User: The target is an RNA-binding protein from Bacteroidota: MYKKKDDRKNESLELKDVIREMLQNYHIEEKFDHTRLLASWERLMGKPIASRTSKLFVKDNVLFVRLTSAPLKSEMNLNKAKVLDIFKKEFGEKVLKDIVFQ
The starting binder is a nanobody, numbered sequentially along its chain: QVKLEESGGGLVQAGGSLRLSCAASGSLSSFSFVGWFRQAPGKEREFVADIFLSVSEIYYADSVKGRFTIYRDNYKNTVYLQMNSLKPEDTAVYYCNAYSFALGRSYWGQGTQVTVSS

Modelled complex:
């Protein structure tokens, strides 16, 4: 019994190709949104906070912020919800799930 | 409603000193940070120094460490920038900046010119 090899191969290759394109497009869009977010840090948080920021990156939709000031780190942790809201208003509700001040 | 007024700029020879003043029309205690930025011709405005007012923590740009000193006088609602060992590359308009984290906004003075001649 001859199976229609082209149909089955086409469905498998087409599905695999669609899934790969979706993953690449999602990854590219997510990386672009995070790049825009990181570039906006000084504008949204202000120059005094930016000048005390030594490292800033996004991993798994969590923004990691290393601050050179222990008292500022304490204040930012107390106001984490406000900081998250600032970024959610600018970039959408799903851009970040948390911020970690270290 | 808050106004910041800078003063103390001028022309000085290299190696000289100037003291800049930033007087606030309201209480300094209403801000989180107060400090100084500068802008040289053809360059972007850059950070110089500031004070995290609640704990008096001070931060300097690397280019001015050891030469500039920032301090405040709460009775006069004024922040000072003592600039020593001035260099021609310190020539810029110097701006006072006050930042309120609670309001999420900055307040800027109009700037004072500092010119360091060789």
């Amino acid at each position: 019994m001859y199976k229609k090899k082209d149909d089955r191969k086409n469905e498998s290759l087409e599905l695999k190709d669609v899934i790969r394109e979706m993953l690449q497009n999602y990854h590219i869009e997510e990386k672009f949104d995070h790049t825009r977010l990181l570039a906006s840090w000084e504008r949204l948080m202000g120059k005094p906070i930016a000048s005390r920021t030594s490292k800033l990156f996004v991993k798994d939709n969590v923004l990691f912020v290393r601050l050179t000031s222990a008292p500022l780190k304490s204040e930012m942790n107390l106001n984490k919800a406000k900081v998250l809201d600032i970024f959610k208003k600018e970039f959408g509700e799903k851009v970040l799930k948390d911020i970690v001040f270290q | 409603q808050v106004k910041l007024e800078e003063s103390g700029g001028g022309l000085v020879q290299a190696g000289g000193s100037l003291r800049l003043s930033c007087a606030a029309s309201g209480s300094l205690s209403s801000f989180s940070f107060v400090g100084w930025f500068r802008q040289a011709p053809g360059k972007e405005r850059e950070f110089v120094a500031d004070i995290f007012l609640s704990v008096s923590e001070i931060y300097y740009a690397d280019s001015v460490k050891g030469r500039f000193t920032i301090y405040r006088d709460n009775y006069k609602n004024t922040v000072y920038l003592q600039m020593n060992s001035l260099k021609p590359e310190d020539t810029a308009v110097y701006y006072c900046n006050a930042y309120s984290f609670a309001l999420g906004r900055s307040y800027w003075g109009q700037g004072t010119q500092v010119t360091v001649s060789s």
Where does it sit?

Model: On a mostly helical surface, around target residues Leu44 to Arg52 and Ser69 to Ile86. All structures and binding outcomes here are predictions, with no measurements behind them. Each mutant is compared with the parent, the best design so far.

User: What's the binding outcome of F33L?

Model: A predicted reduction. Phe33 in CDR1 rests against the target's Pro48 and Arg52, and with leucine no reliable binding pose emerges. The broad aromatic face probably matters here.

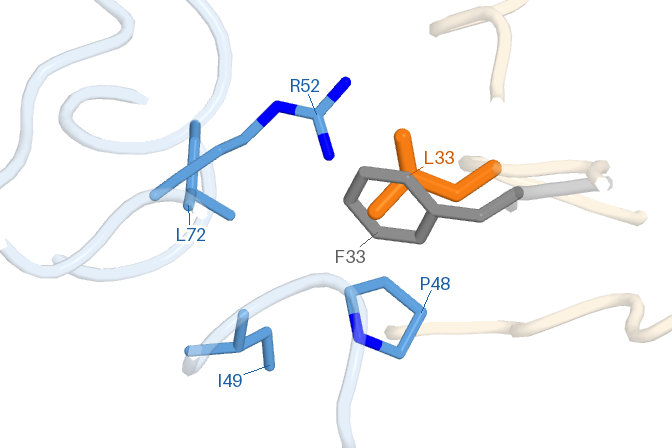
F33L near target Pro48, Ile49, Arg52 and Leu72, with the old side chain gray, the new one orange and target residues blue. The close-ups each come from a single predicted structure, whose polar contacts are dashed; some don't hold up in repeat predictions, and the text doesn't count them.

User: Is the S32N mutant a stronger binder than the parent?

Model: No, it is predicted to be equivalent. Ser32 in CDR1 has no lasting contact, and asparagine only grazes the target's Glu75, apparently too lightly to matter.

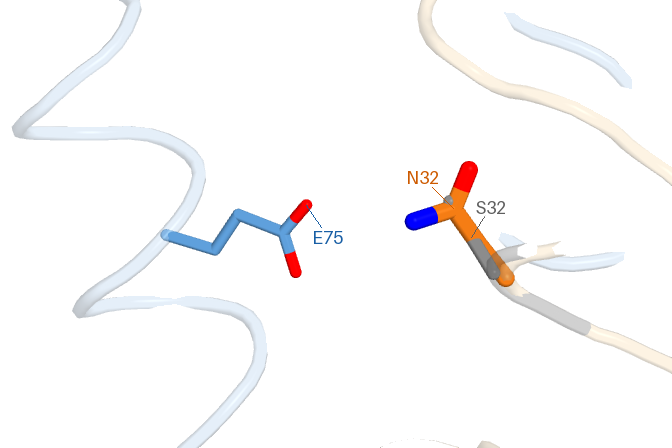
S32N near target Glu75.

User: What happens to binding if we go with D50I?

Model: Predicted binding gets weaker. Asp50 in CDR2 forms a salt bridge with the target's Arg52. Isoleucine cannot pair with that charge, which may be why the mutant finds no dependable pose.

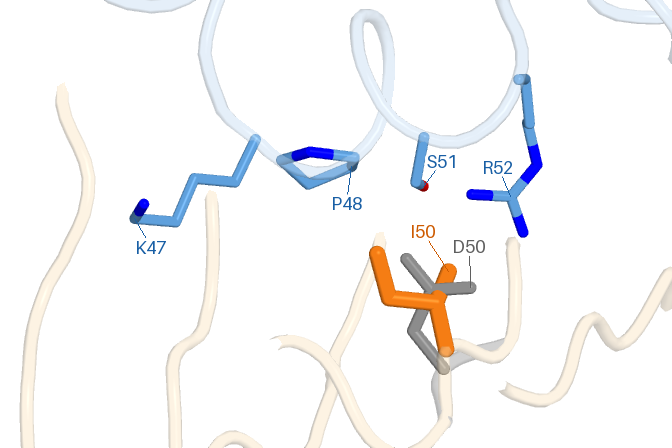
D50I laid onto the parent's pose, near target Lys47, Pro48, Ser51 and Arg52.

User: Would V55L bind more weakly than the parent, or more strongly?

Model: More weakly, by prediction. Val55 in CDR2 sits against the target's Pro71, while the leucine mutant cannot be placed with confidence. The extra carbon may be hard to accommodate.

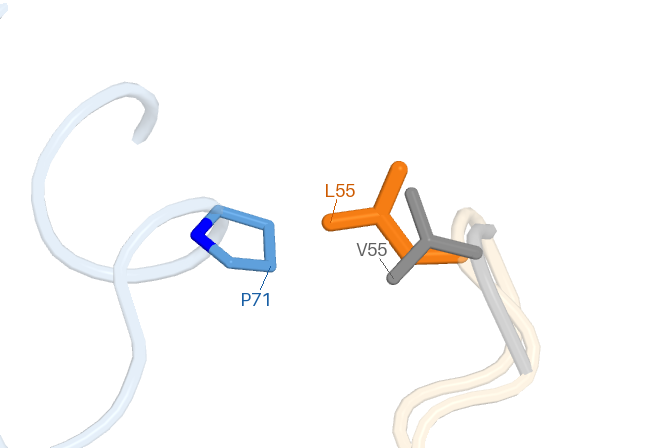
V55L laid onto the parent's pose, near target Pro71.

User: Characterise the effect of G104N.

Model: Neutral: modelled binding is essentially unaltered. Gly104 in CDR3 makes no steady contact. Asparagine brushes the target's Leu44, Lys82 and Ile86, but a polar amide likely gains little from this largely hydrophobic patch.

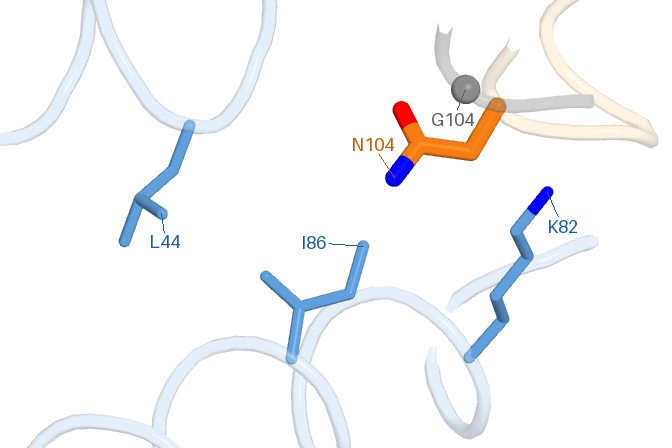
G104N near target Leu44, Lys82 and Ile86.

User: What's the outcome of V55I?

Model: A reduction in predicted binding. Isoleucine keeps the branching of the valine that meets the target's Pro71, yet it too yields no reliable pose. That points to size as the problem.

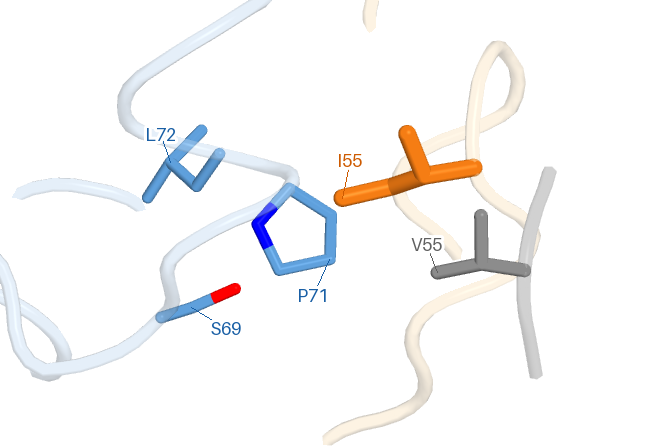
V55I near target Ser69, Pro71 and Leu72.

User: Is I58T stronger than the parent?

Model: Yes, it is predicted to be stronger, and it becomes the parent. Ile58 in CDR2 has no steady contact, and the smaller, polar threonine only skims the target's Arg52. The contacts don't explain the gain.

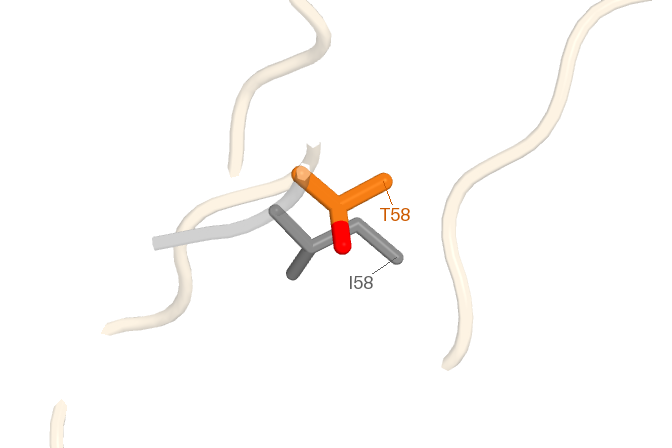
I58T, with no target residue close enough to be drawn.

User: What happens if we go with G104I?

Model: Predicted binding improves, so this edit is carried forward too. Where glycine offers no side chain, isoleucine nestles against the target's Met45 and Ile86, although the binder's Phe101 loses contact with target Val83. Since asparagine makes little difference here, hydrophobic surface is the likely source of the gain.

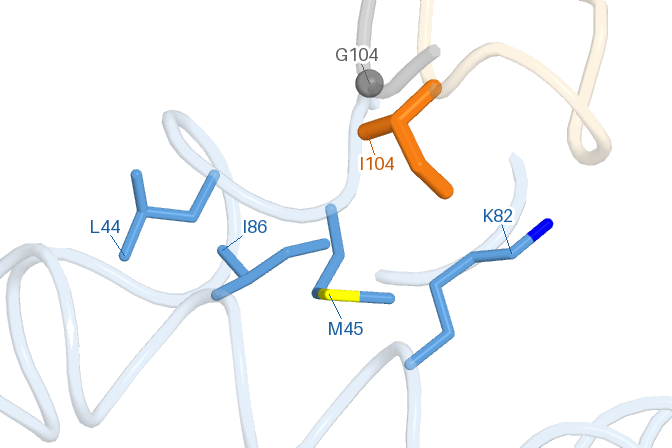
G104I near target Leu44, Met45, Lys82 and Ile86.

User: Would F52M bind more weakly or more strongly?

Model: Probably neither; the predictions are roughly equal. Phe52 in CDR2 covers the target's Pro71 and Leu72, and flexible, nonpolar methionine keeps both contacts. The ring seems dispensable, but the parent keeps phenylalanine.

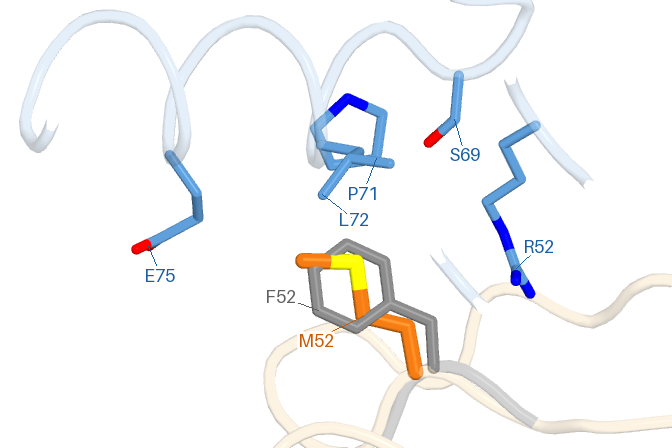
F52M near target Pro71, Leu72 and Glu75.

User: Characterise the effect of F52I.

Model: Very unfavourable: predicted binding suffers greatly. Isoleucine gives up the target's Pro71 and Leu72 and leans on Arg52 instead. The binder's Phe33 shifts from target Arg52 to Ile49, and its Phe101 from Glu75 to Met45. Branching next to the backbone may keep isoleucine from reaching where phenylalanine and methionine do.

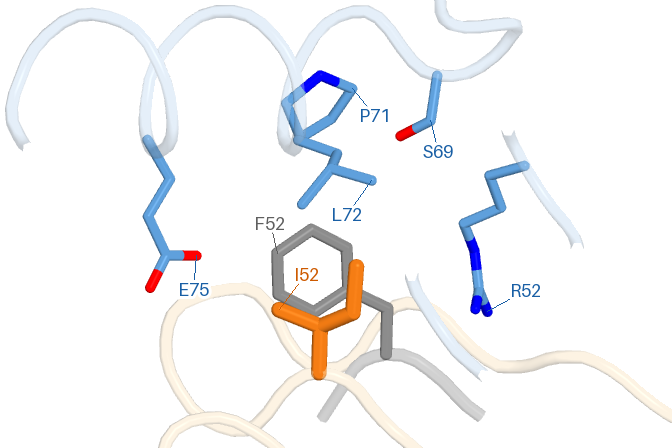
F52I near target Arg52, Pro71 and Leu72.

User: What's the binding outcome of Y99A?

Model: A large predicted reduction. Tyr99 in CDR3 hydrogen-bonds to the backbone of target Met45 and lies against Met45, Pro48 and Ile49. Alanine keeps none of this, and the binder's Ala102 loses its backbone hydrogen bond to target Lys82. New contacts from binder Phe33 to Ile49 and Phe52 to Glu75 evidently don't compensate. Ring and hydroxyl go together, so their shares are unknown.

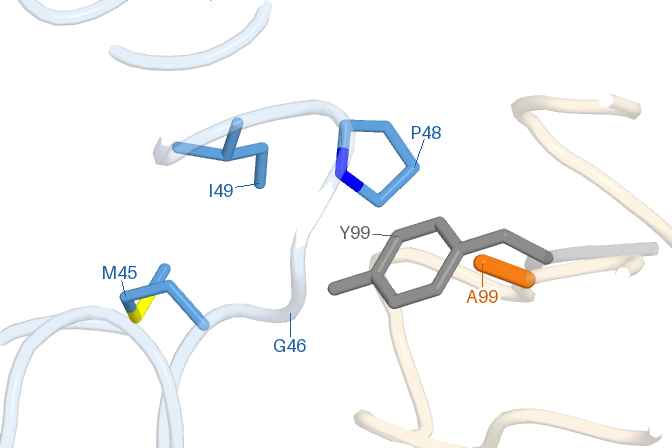
Y99A near target Met45, Gly46, Pro48 and Ile49.

User: Is V55I stronger than the parent, now that it carries I58T and G104I?

Model: No, it is predicted to be weaker again. This time isoleucine does rest on the target's Pro71, as valine does, but its extra bulk adds no new partner.

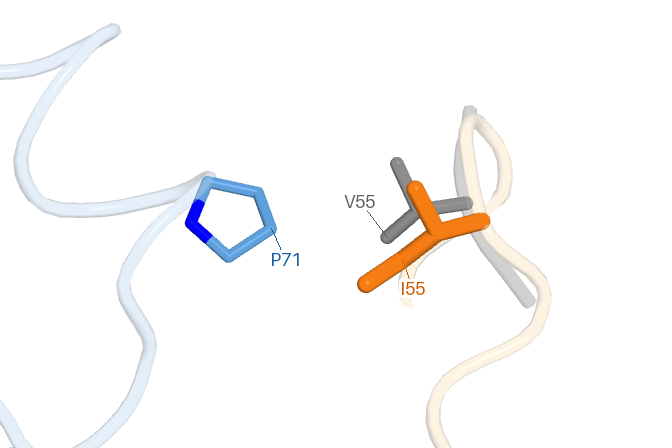
V55I near target Pro71.

User: What happens if we go with Y59T?

Model: Modelled binding gets weaker. Tyr59 in CDR2 lies against the target's Ser51, and threonine trades that for a hydrogen bond to Arg52. The new bond seems not to repay the loss of the ring's broad surface.

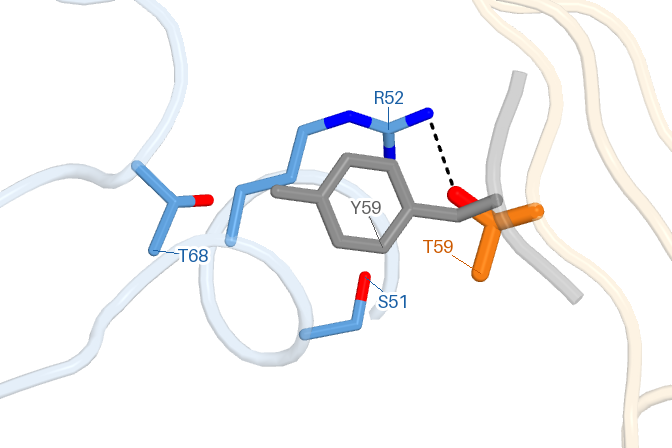
Y59T near target Ser51, Arg52 and Thr68.

User: Would F101L bind more weakly or more strongly?

Model: Much more strongly, by prediction, and it becomes the parent. Phe101 in CDR3 contacts the target's Ile49, Glu75, Met76 and Asn79. Leucine keeps the first two, drops the others and gains Leu72, while the backbone hydrogen bond from binder Ala102 to target Lys82 disappears. A compact aliphatic side chain may fit between Ile49 and Leu72 well enough to outweigh those losses.

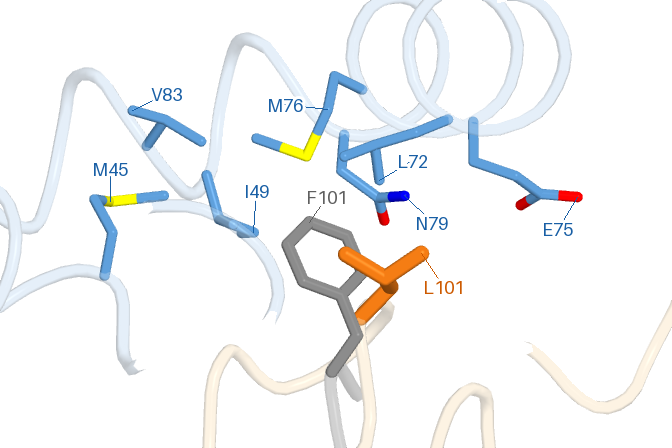
F101L near target Ile49, Leu72, Glu75, Met76 and Asn79.

User: Characterise the effect of F52L.

Model: Neutral in the predictions, so Phe52 stays. Leucine holds the target's Pro71 and Leu72. The binder's Ser54 gains a hydrogen bond to target Glu75, and its Leu101 moves from Leu72 to Met76, with no net benefit. Leucine branches farther out than isoleucine, which supports shape as the deciding factor.

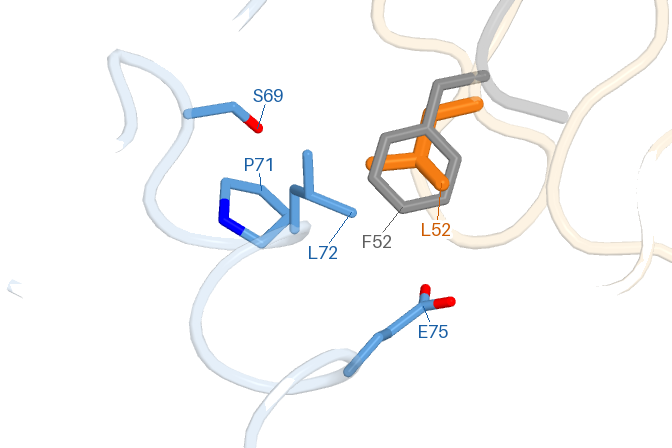
F52L near target Pro71, Leu72 and Glu75.

User: What's the outcome of S32N on this parent?

Model: No meaningful shift is predicted. As before, serine has no steady partner and asparagine makes only glancing contact with the target's Glu75.

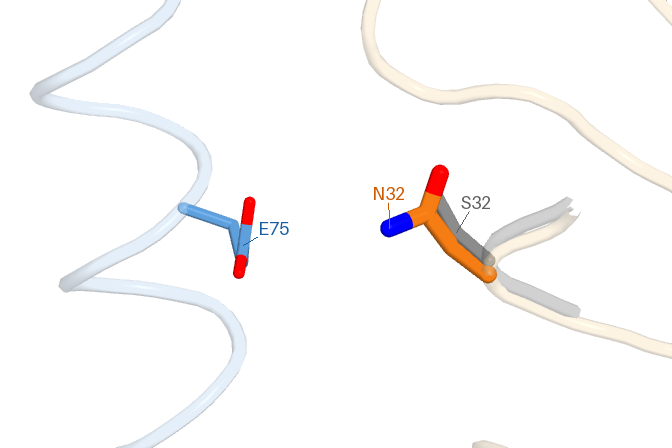
S32N near target Glu75.

User: Is V55L stronger than this parent?

Model: No, it is expected to be weaker. Leucine keeps valine's contact with the target's Pro71, and the binder's Phe33 and Ile104 even pick up target Ile49 and Lys82, respectively. These contacts don't explain the drop, but both larger residues fare worse on both parents tested.

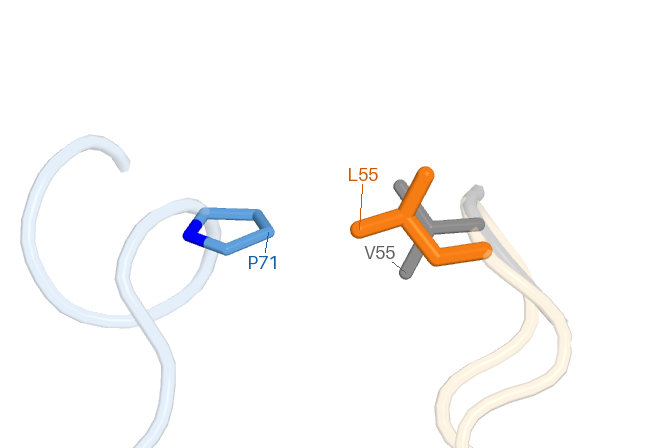
V55L near target Pro71.

User: What happens if we go with L101R?

Model: Predicted binding gets far weaker. Leucine sits against the target's Ile49, Leu72 and Glu75, whereas arginine only brushes Glu75 and Asn79. Despite the nearby acid, no salt bridge forms, and a charged group probably suits the hydrophobic spot poorly.

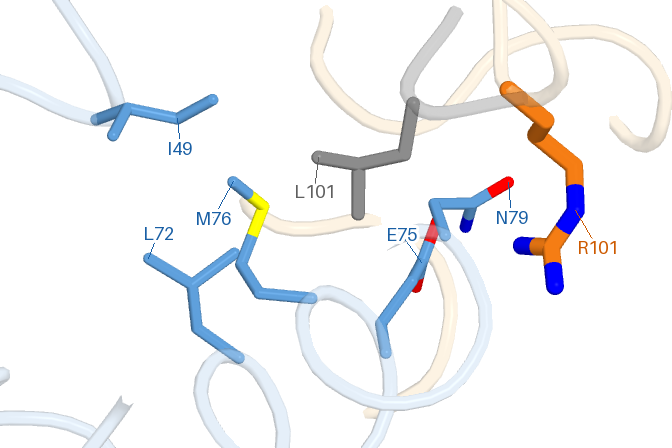
L101R near target Ile49, Leu72, Glu75 and Asn79.

User: Which design is best overall?

Model: The one carrying I58T, G104I and F101L, predicted to bind far better than the start: QVKLEESGGGLVQAGGSLRLSCAASGSLSSFSFVGWFRQAPGKEREFVADIFLSVSETYYADSVKGRFTIYRDNYKNTVYLQMNSLKPEDTAVYYCNAYSLALIRSYWGQGTQVTVSS

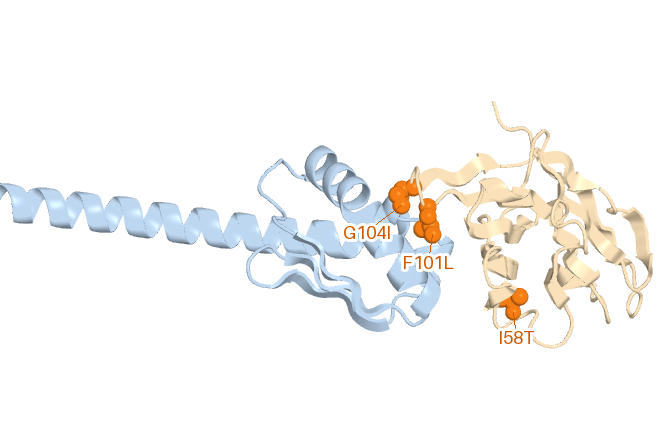
The whole final complex, with the target pale blue, the binder pale orange and the side chains that differ from the start as orange spheres.

User: So what does this target want from a binder?

Model: The predictions favour well-fitted hydrophobic side chains beside a charged anchor. In CDR3, they favour Tyr99 against target Met45, Pro48 and Ile49, Leu101 between Ile49 and Leu72, and Ile104 on Met45 and Ile86.

The anchor is the target's Arg52, which pairs with the binder's Asp50 and Glu57, though only Asp50 is tested. Nearby, the binder's aromatic Phe33 and Tyr59 are worth keeping, and Thr58 helps for unclear reasons. Over target Pro71 and Leu72, binder position 52 accepts phenylalanine, methionine or leucine, while position 55 does best with valine. Serine and asparagine serve equally at 32.

The predictions argue against removing the charge at binder position 50, losing the rings at 33, 59 or 99, enlarging Val55, or placing isoleucine at 52 or arginine at 101.